The target is 7,8-dihydroneopterin aldolase from Actinomycetes.

Target sequence: MHDPLRQPPGDPVIGREEDPFGDRERSLLPGPSERGQRGAGPWRVPDRISLKGLRVRGRHGVLPAERELGQEFVVDVVLFLDTAPAAAGDDLTLTVHYGELAEDLARVVAGEPVDLIETLAQRLADVCLAREQVWSVEVSVHKPAAPIPLPFDDVVVTITRSRS

Starting minibinder sequence: GAEVVDRVLAAYNFPPFARKLLRLFKKAVEAVATGRGREEFEITRNFLLKFLRQEFDAGEVTRDLYEAAAELIRTVG

Folding the sequences together gives this model.
């Protein structure tokens, strides 16, 4: 029996059990190379730079008291990029300057208010993705003073956005 | 009532942010006293308590002023 959905050109690979990941050999290619990564199976976890716990006061929310008083938001970002080129030459221009990034993120959180922290998260993701080295970003926005009349520790919106 | 908020404002020397916070609370108390906005009042009350706690933890208000304001917000309305 053959799997019509998995019949590659040339010699069909018929001995694989239900391997939904296709050709695993292709997915094991190491390094930052683009070769074989598309349509291949699993590959190495990409490098990342994390900036965690950035605390900034902002006025986001729909409640008038939120707009007048503001509150503290906490931002985490995880930037997915290839760090090997920067490390090979000790070259800052091939990575992300996380001090400048932190300042840019803080400016957004402290800036023009929005109703939804989902909107804030998207704007923060756009800031991160403006760095050309970054292929994907995970942004978390914490709103620990969210106006919920129940006991809780935190409200967090987490989004993932990728280039193009 | 709302007059209790005025008495507390007069009795203590709150910093400006806390005076603004308590005036917002007074407006919420006045609204609920007319039979309107109970849901918004409870939401506002909880936000104001969380905000006040953050300012206390940051050292922006003394303990005695924090306790006076928090007790007022918890009990009035």
């Amino acid at each position: 029996m053959h799997d019509p959905l998995r019949q590659p050109p040339g010699d069909p690979v018929i001995g694989r059990e239900e391997d939904p990941f296709g050709d695993r050999e292709r997915s094991l290619l190491p390094g930052p190379s683009e070769r074989g990564q598309r349509g291949a199976g699993p590959w190495r976890v990409p490098d990342r730079i994390s900036l965690k716990g950035l605390r900034v006061r902002g006025r986001h929310g729909v409640l008038p008291a939120e707009r007048e008083l503001g509150q503290e938001f906490v931002v985490d970002v995880v930037l997915f990029l290839d760090t090997a080129p920067a490390a090979a030459g000790d070259d800052l221009t091939l990575t992300v300057h996380y001090g400048e990034l932190a300042e840019d993120l803080a400016r957004v959180v402290a800036g023009e208010p929005v109703d939804l922290i989902e909107t804030l998260a998207q704007r923060l993701a756009d800031v991160c993705l403006a760095r050309e080295q970054v292929w994907s970003v995970e942004v978390s926005v914490h709103k620990p003073a969210a106006p919920i009349p129940l006991p809780f520790d935190d409200v967090v919106v987490t989004i993932t956005r990728s280039r193009s | 009532g709302a007059e209790v908020v005025d008495r507390v404002l007069a009795a203590y020397n709150f910093p400006p942010f806390a005076r603004k916070l308590l005036r917002l609370f007074k407006k919420a108390v006045e609204a609920v006293a007319t039979g309107r906005g109970r849901e918004e009042f409870e939401i506002t009350r909880n936000f104001l308590l969380k905000f006040l706690r953050q300012e206390f933890d940051a050292g922006e208000v003394t303990r005695d002023l924090y306790e006076a304001a928090a007790e007022l917000i918890r009990t009035v309305g």

All structures and binding effects here are computed predictions, plausible guesses rather than measurements.

What is the expected binding outcome of the binder mutation F51L? Probably much improved binding, and this mutant becomes the baseline. The starting design cannot be placed reliably on the target, whereas the mutant sets L51, in helix 3, against target L69 and Q71. Leucine may fit where the larger, rigid ring does not.

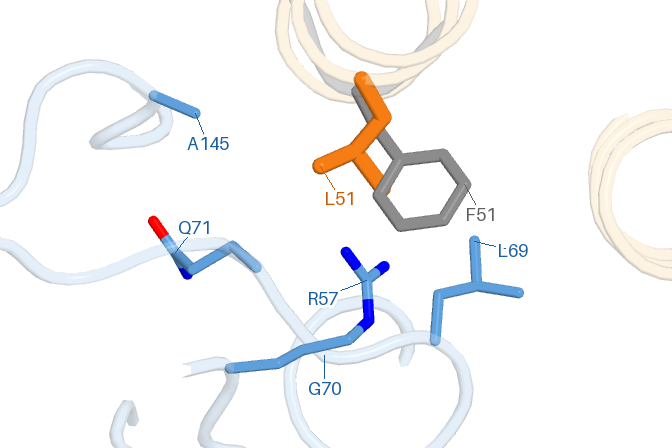
F51L is shown with target R57, L69, G70, Q71 and A145, with the old side chain gray, the new one orange and target residues blue. Dashes in these pictures mark polar contacts in a single prediction; a bond that most other predictions lack is treated as absent in the text.

Does binding get worse or better with L21Q? Much worse, the prediction says. Binder position 21, in helix 2, touches target L69 with either residue. Since the contact survives, the likely cost is chemical: a polar amide is a poor partner for a hydrophobic leucine.

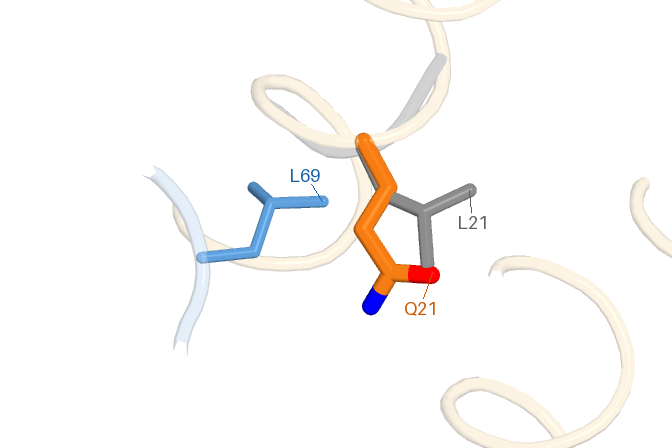
L21Q is shown beside target L69.

Would the F47G mutant bind better or worse than the baseline? Far worse, by prediction. Binder F47, in helix 3, lies against target L63, A65, E66, Q71, A145 and P147, and with glycine no dependable binding arrangement emerges. Removing the ring presumably empties the middle of the interface, and glycine may also loosen the helix.

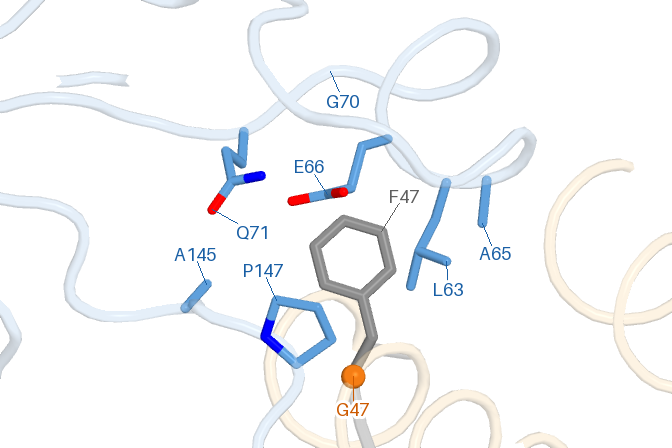
F47G is shown with target L63, A65, E66, Q71, A145 and P147.

Is L21A expected to increase affinity? No, a decrease is expected. Where the binder's leucine rests on target L69, alanine hardly reaches it. Being nonpolar is apparently not enough at this position if the side chain is too short.

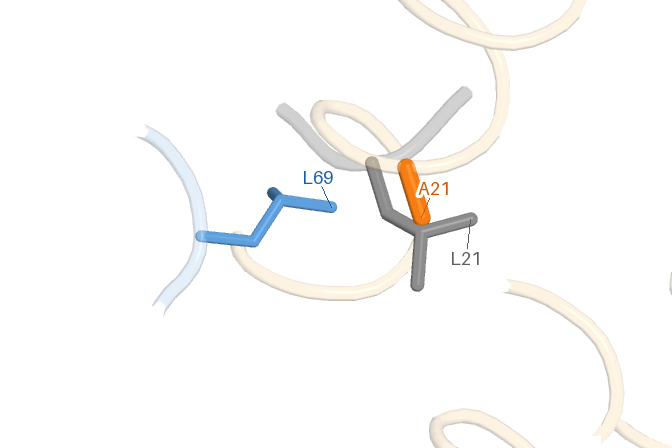
L21A is shown beside target L69.

Does L24T show enhanced predicted affinity over the baseline? Yes, and it is carried forward. In helix 2, binder L24 contacts target A65, E68 and L69, and threonine keeps A65 and L69. Elsewhere, binder E40 gains contact with target L63, while binder L51 loses target Q71. The smaller side chain may let the helices settle more comfortably.

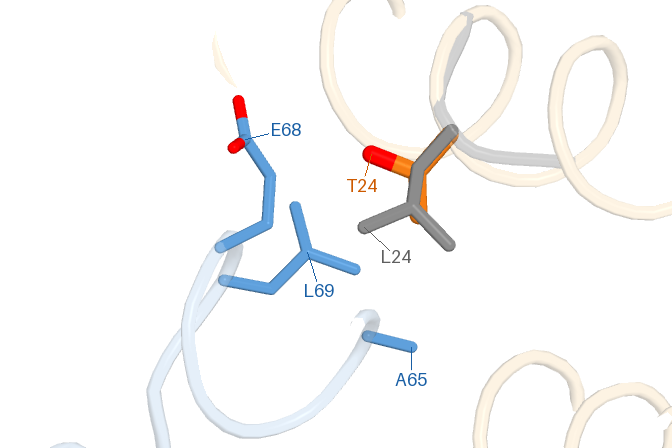
L24T is shown with target A65, E68 and L69, with the old binder laid onto the new pose.

What outcome is expected from F17P? Probably greatly diminished binding. Binder F17, in helix 2, leans on target R57 and L69, while proline makes no lasting contact. Besides giving up the ring, proline lacks a backbone amide hydrogen and may disturb the helix.

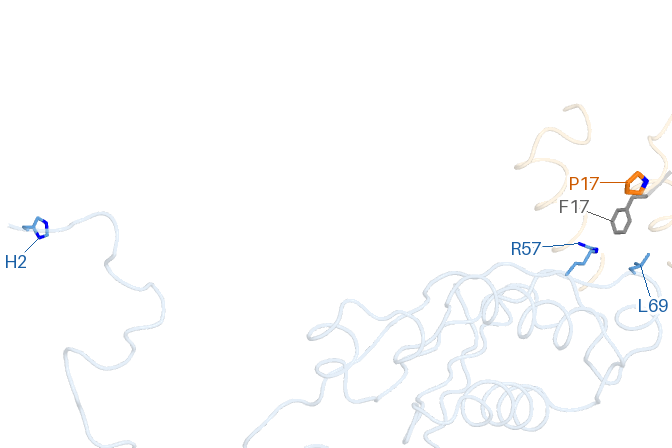
F17P is shown with target H2, R57 and L69.

Is binding predicted to get worse or better with N46A? Better, most likely, so the mutation joins the baseline. Binder position 46, in helix 3, meets target P149 both before and after, so the contacts alone do not explain the gain. Alanine favors helices more than asparagine does, and its methyl group may better suit the nonpolar proline ring.

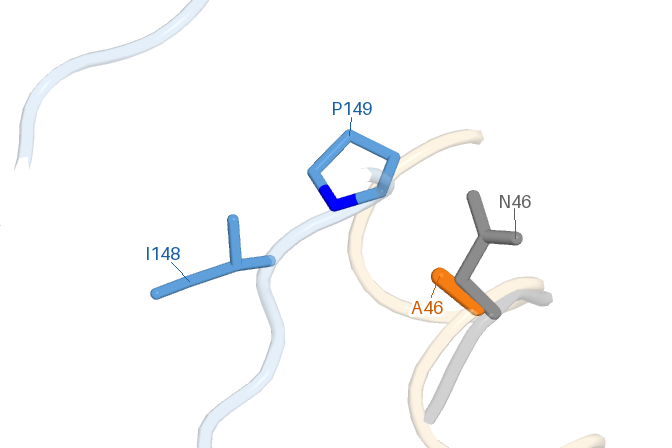
N46A is shown with target I148 and P149.

Would the L51F mutant bind better or worse than the baseline? Far worse, as modelled. Binder L51 sits against target L69, but the restored phenylalanine only grazes R57, L69 and G70. Binder F17 also loses target L69, while binder I43 picks up target L63. The bulkier ring seems to shift the interface, disrupting packing beyond its own position.

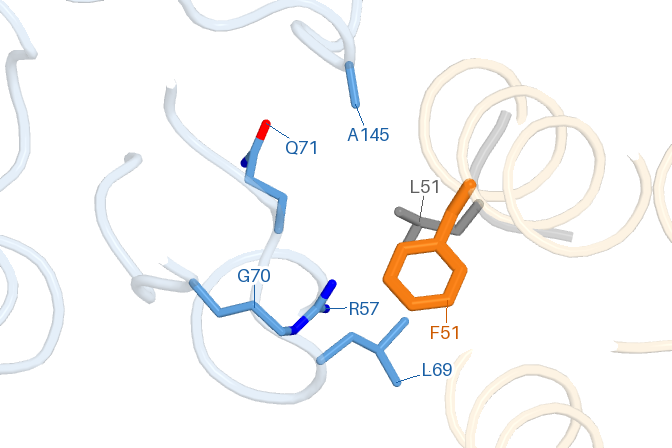
L51F is shown with target R57, L69, G70, Q71 and A145.

Should L21V increase affinity? No, little change is expected, and the baseline keeps leucine. Valine preserves the contact with target L69. Taken with the alanine and glutamine mutants, this suggests that binder position 21 needs a hydrophobic side chain of some bulk, with latitude in its shape.

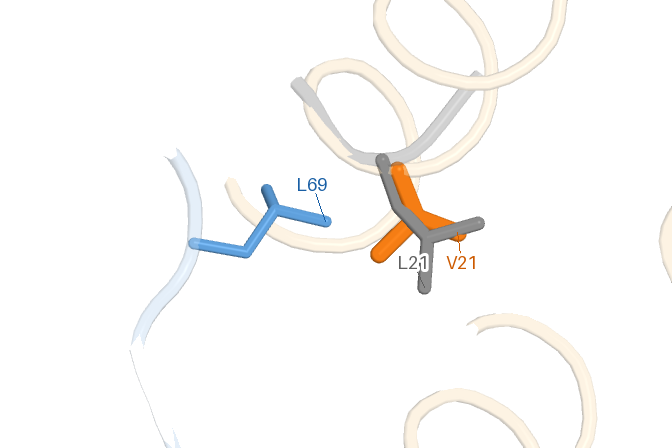
L21V is shown beside target L69.

Does K50R enhance the computed affinity? No, it is comparable, and lysine stays. At binder position 50, in helix 3, both residues lie along target A145 and F152. Each has a long carbon stem and a positive tip, which probably lets one stand in for the other.

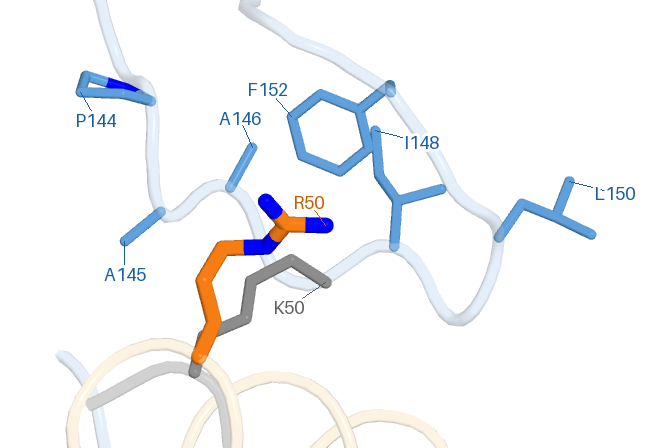
K50R is shown with target P144, A145, A146, I148, L150 and F152.

What is the expected effect of F47R? Probably a large loss of binding. In the baseline, binder F47 spans target A65, E66, Q71, A145 and P147, but the arginine mutant has no trustworthy placement. Even with acidic E66 nearby on the target, a flexible, charged chain appears unable to replace a broad hydrophobic ring.

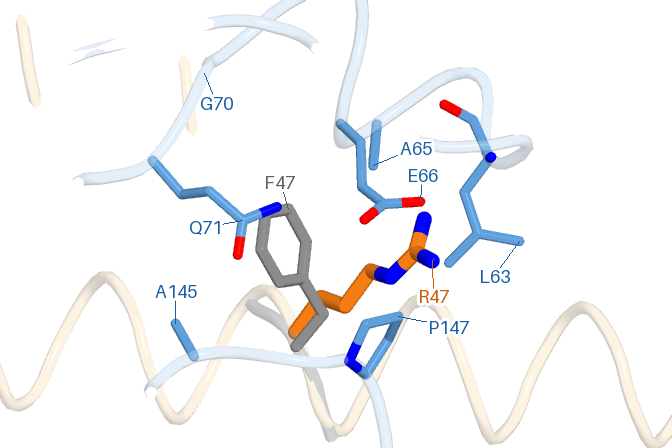
F47R is laid onto the earlier design's pose, with target L63, A65, E66, Q71, A145 and P147.

Does modelled binding get worse or better with F47V? Much worse, most likely. Of the ring's target partners, valine retains only P147. With glycine and arginine also faring badly, binder position 47 seems to need size and hydrophobic character together.

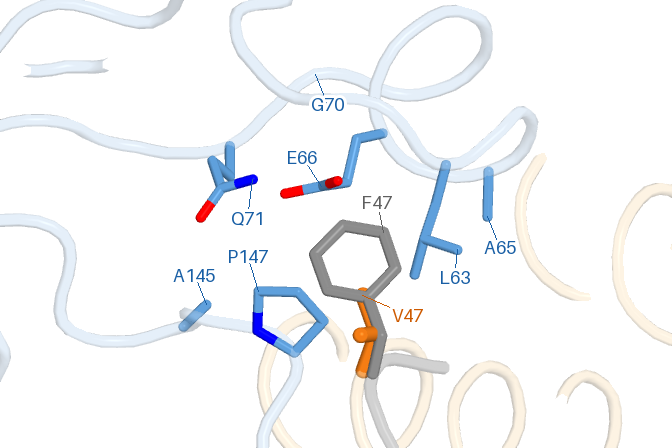
F47V is shown with target L63, A65, E66, Q71, A145 and P147.

Would K27L bind better or worse than the baseline? Neither: it is predicted to be about the same, and is not kept. Binder K27, in helix 2, forms a salt bridge with target E68, whereas leucine finds no consistent partner. Binder K20 gains a salt bridge to that glutamate, which may offset the loss.

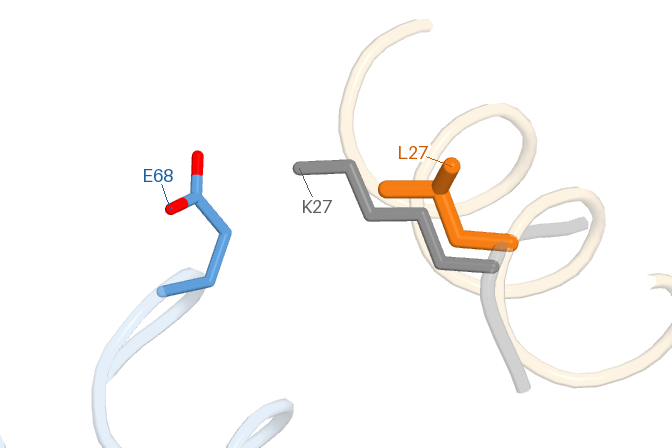
K27L is shown beside target E68.

Is Y12R expected to raise affinity? No, no real change is expected, and tyrosine remains. Binder position 12 lies in a loop, where neither residue holds on to the target. The added charge presumably has little to act on.

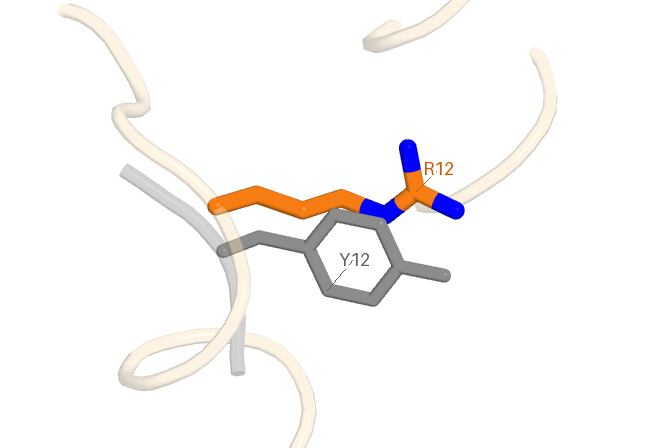
Y12R is shown with no target residue close enough to draw.

Does the V4E mutant have higher predicted affinity than the baseline? No, the two are comparable, so valine stays. Binder position 4, in helix 1, makes no persistent target contact in either form, which likely explains why exchanging a hydrophobic residue for an acid matters so little.

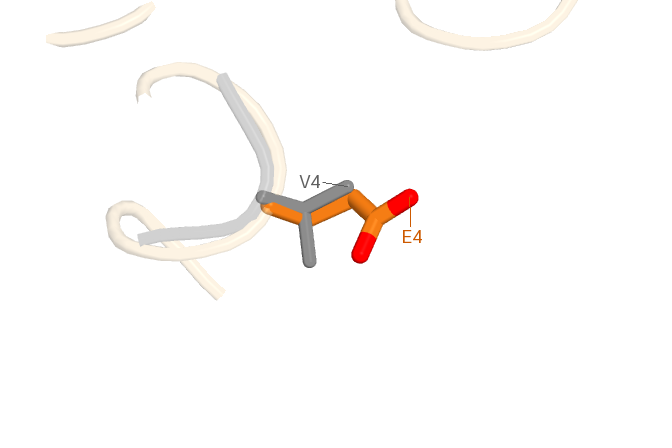
V4E is shown without target residues, as none is near enough.

What binding outcome is expected for I43S? Probably improved binding, and this mutant becomes the baseline. Binder I43, in helix 3, rests against target P147. Serine keeps that contact and adds a hydrogen bond to the proline's backbone. Loops often leave backbone carbonyls available, and pairing with one plausibly accounts for the gain.

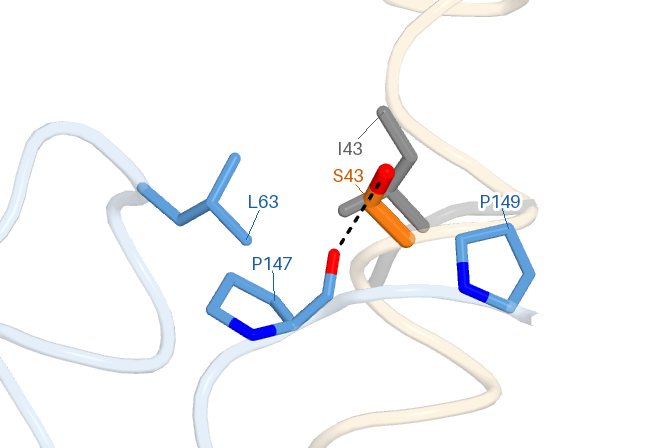
I43S is shown with target L63, P147 and P149.

Does T24V make binding worse or better? Most likely neither, by prediction, and threonine is retained. Binder T24 touches target A65 and L69 and, in this baseline, hydrogen-bonds to target E68. Valine contacts the same residues without that bond, and binder K20 comes near the like-charged target R59. Since the two side chains are similar in shape, threonine's earlier advantage over leucine probably owes more to compactness than to its hydroxyl.

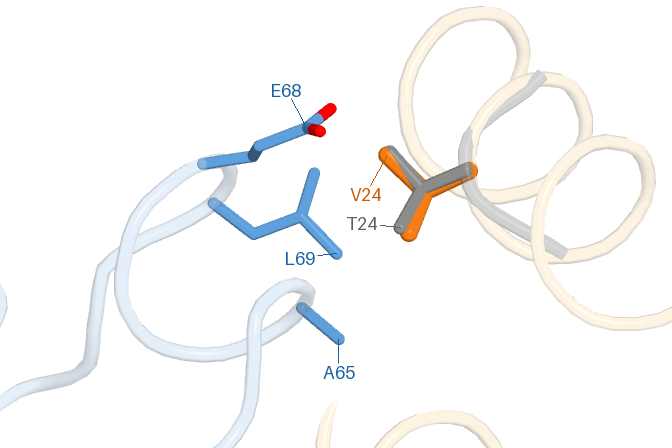
T24V is shown with target A65, E68 and L69.

The best design overall carries L24T+I43S+N46A+F51L. It has a confidently modelled interface and is predicted to bind far better than the start.

Its sequence: GAEVVDRVLAAYNFPPFARKLLRTFKKAVEAVATGRGREEFESTRAFLLKLLRQEFDAGEVTRDLYEAAAELIRTVG

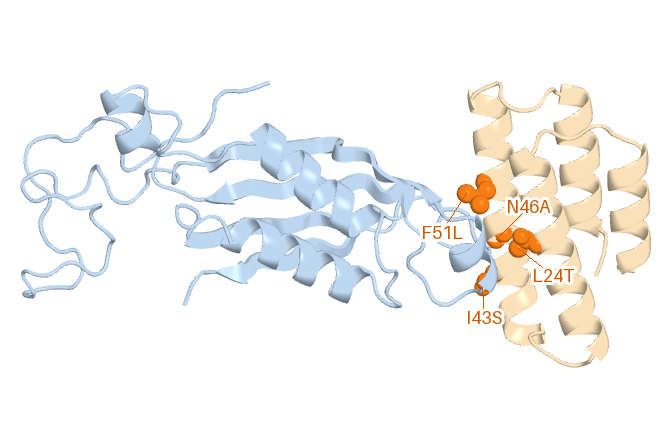
The whole final complex is shown with the target pale blue, the binder pale orange and side chains that differ from the start as orange spheres.

The predictions favor a binder whose helices 2 and 3 surround target L69 with hydrophobic side chains: phenylalanine at 17, leucine or valine at 21, and leucine at 51, with a compact threonine or valine at 24. They also favor the broad ring of binder F47, which links the target's A65 region to its P147 loop. Along that loop, they prefer a small hydrogen-bonding serine at binder position 43, alanine at 46, and a long lysine or arginine at 50, where the lysine also hydrogen-bonds to the backbone of target I148. Binder K20 and K27 engage target E68, though K27 appears replaceable.

The changes to avoid in the binder, by these predictions, are shrinking or charging position 47, putting a polar or very short residue at 21, placing proline at 17, and adding bulk with phenylalanine at 51 or leucine at 24.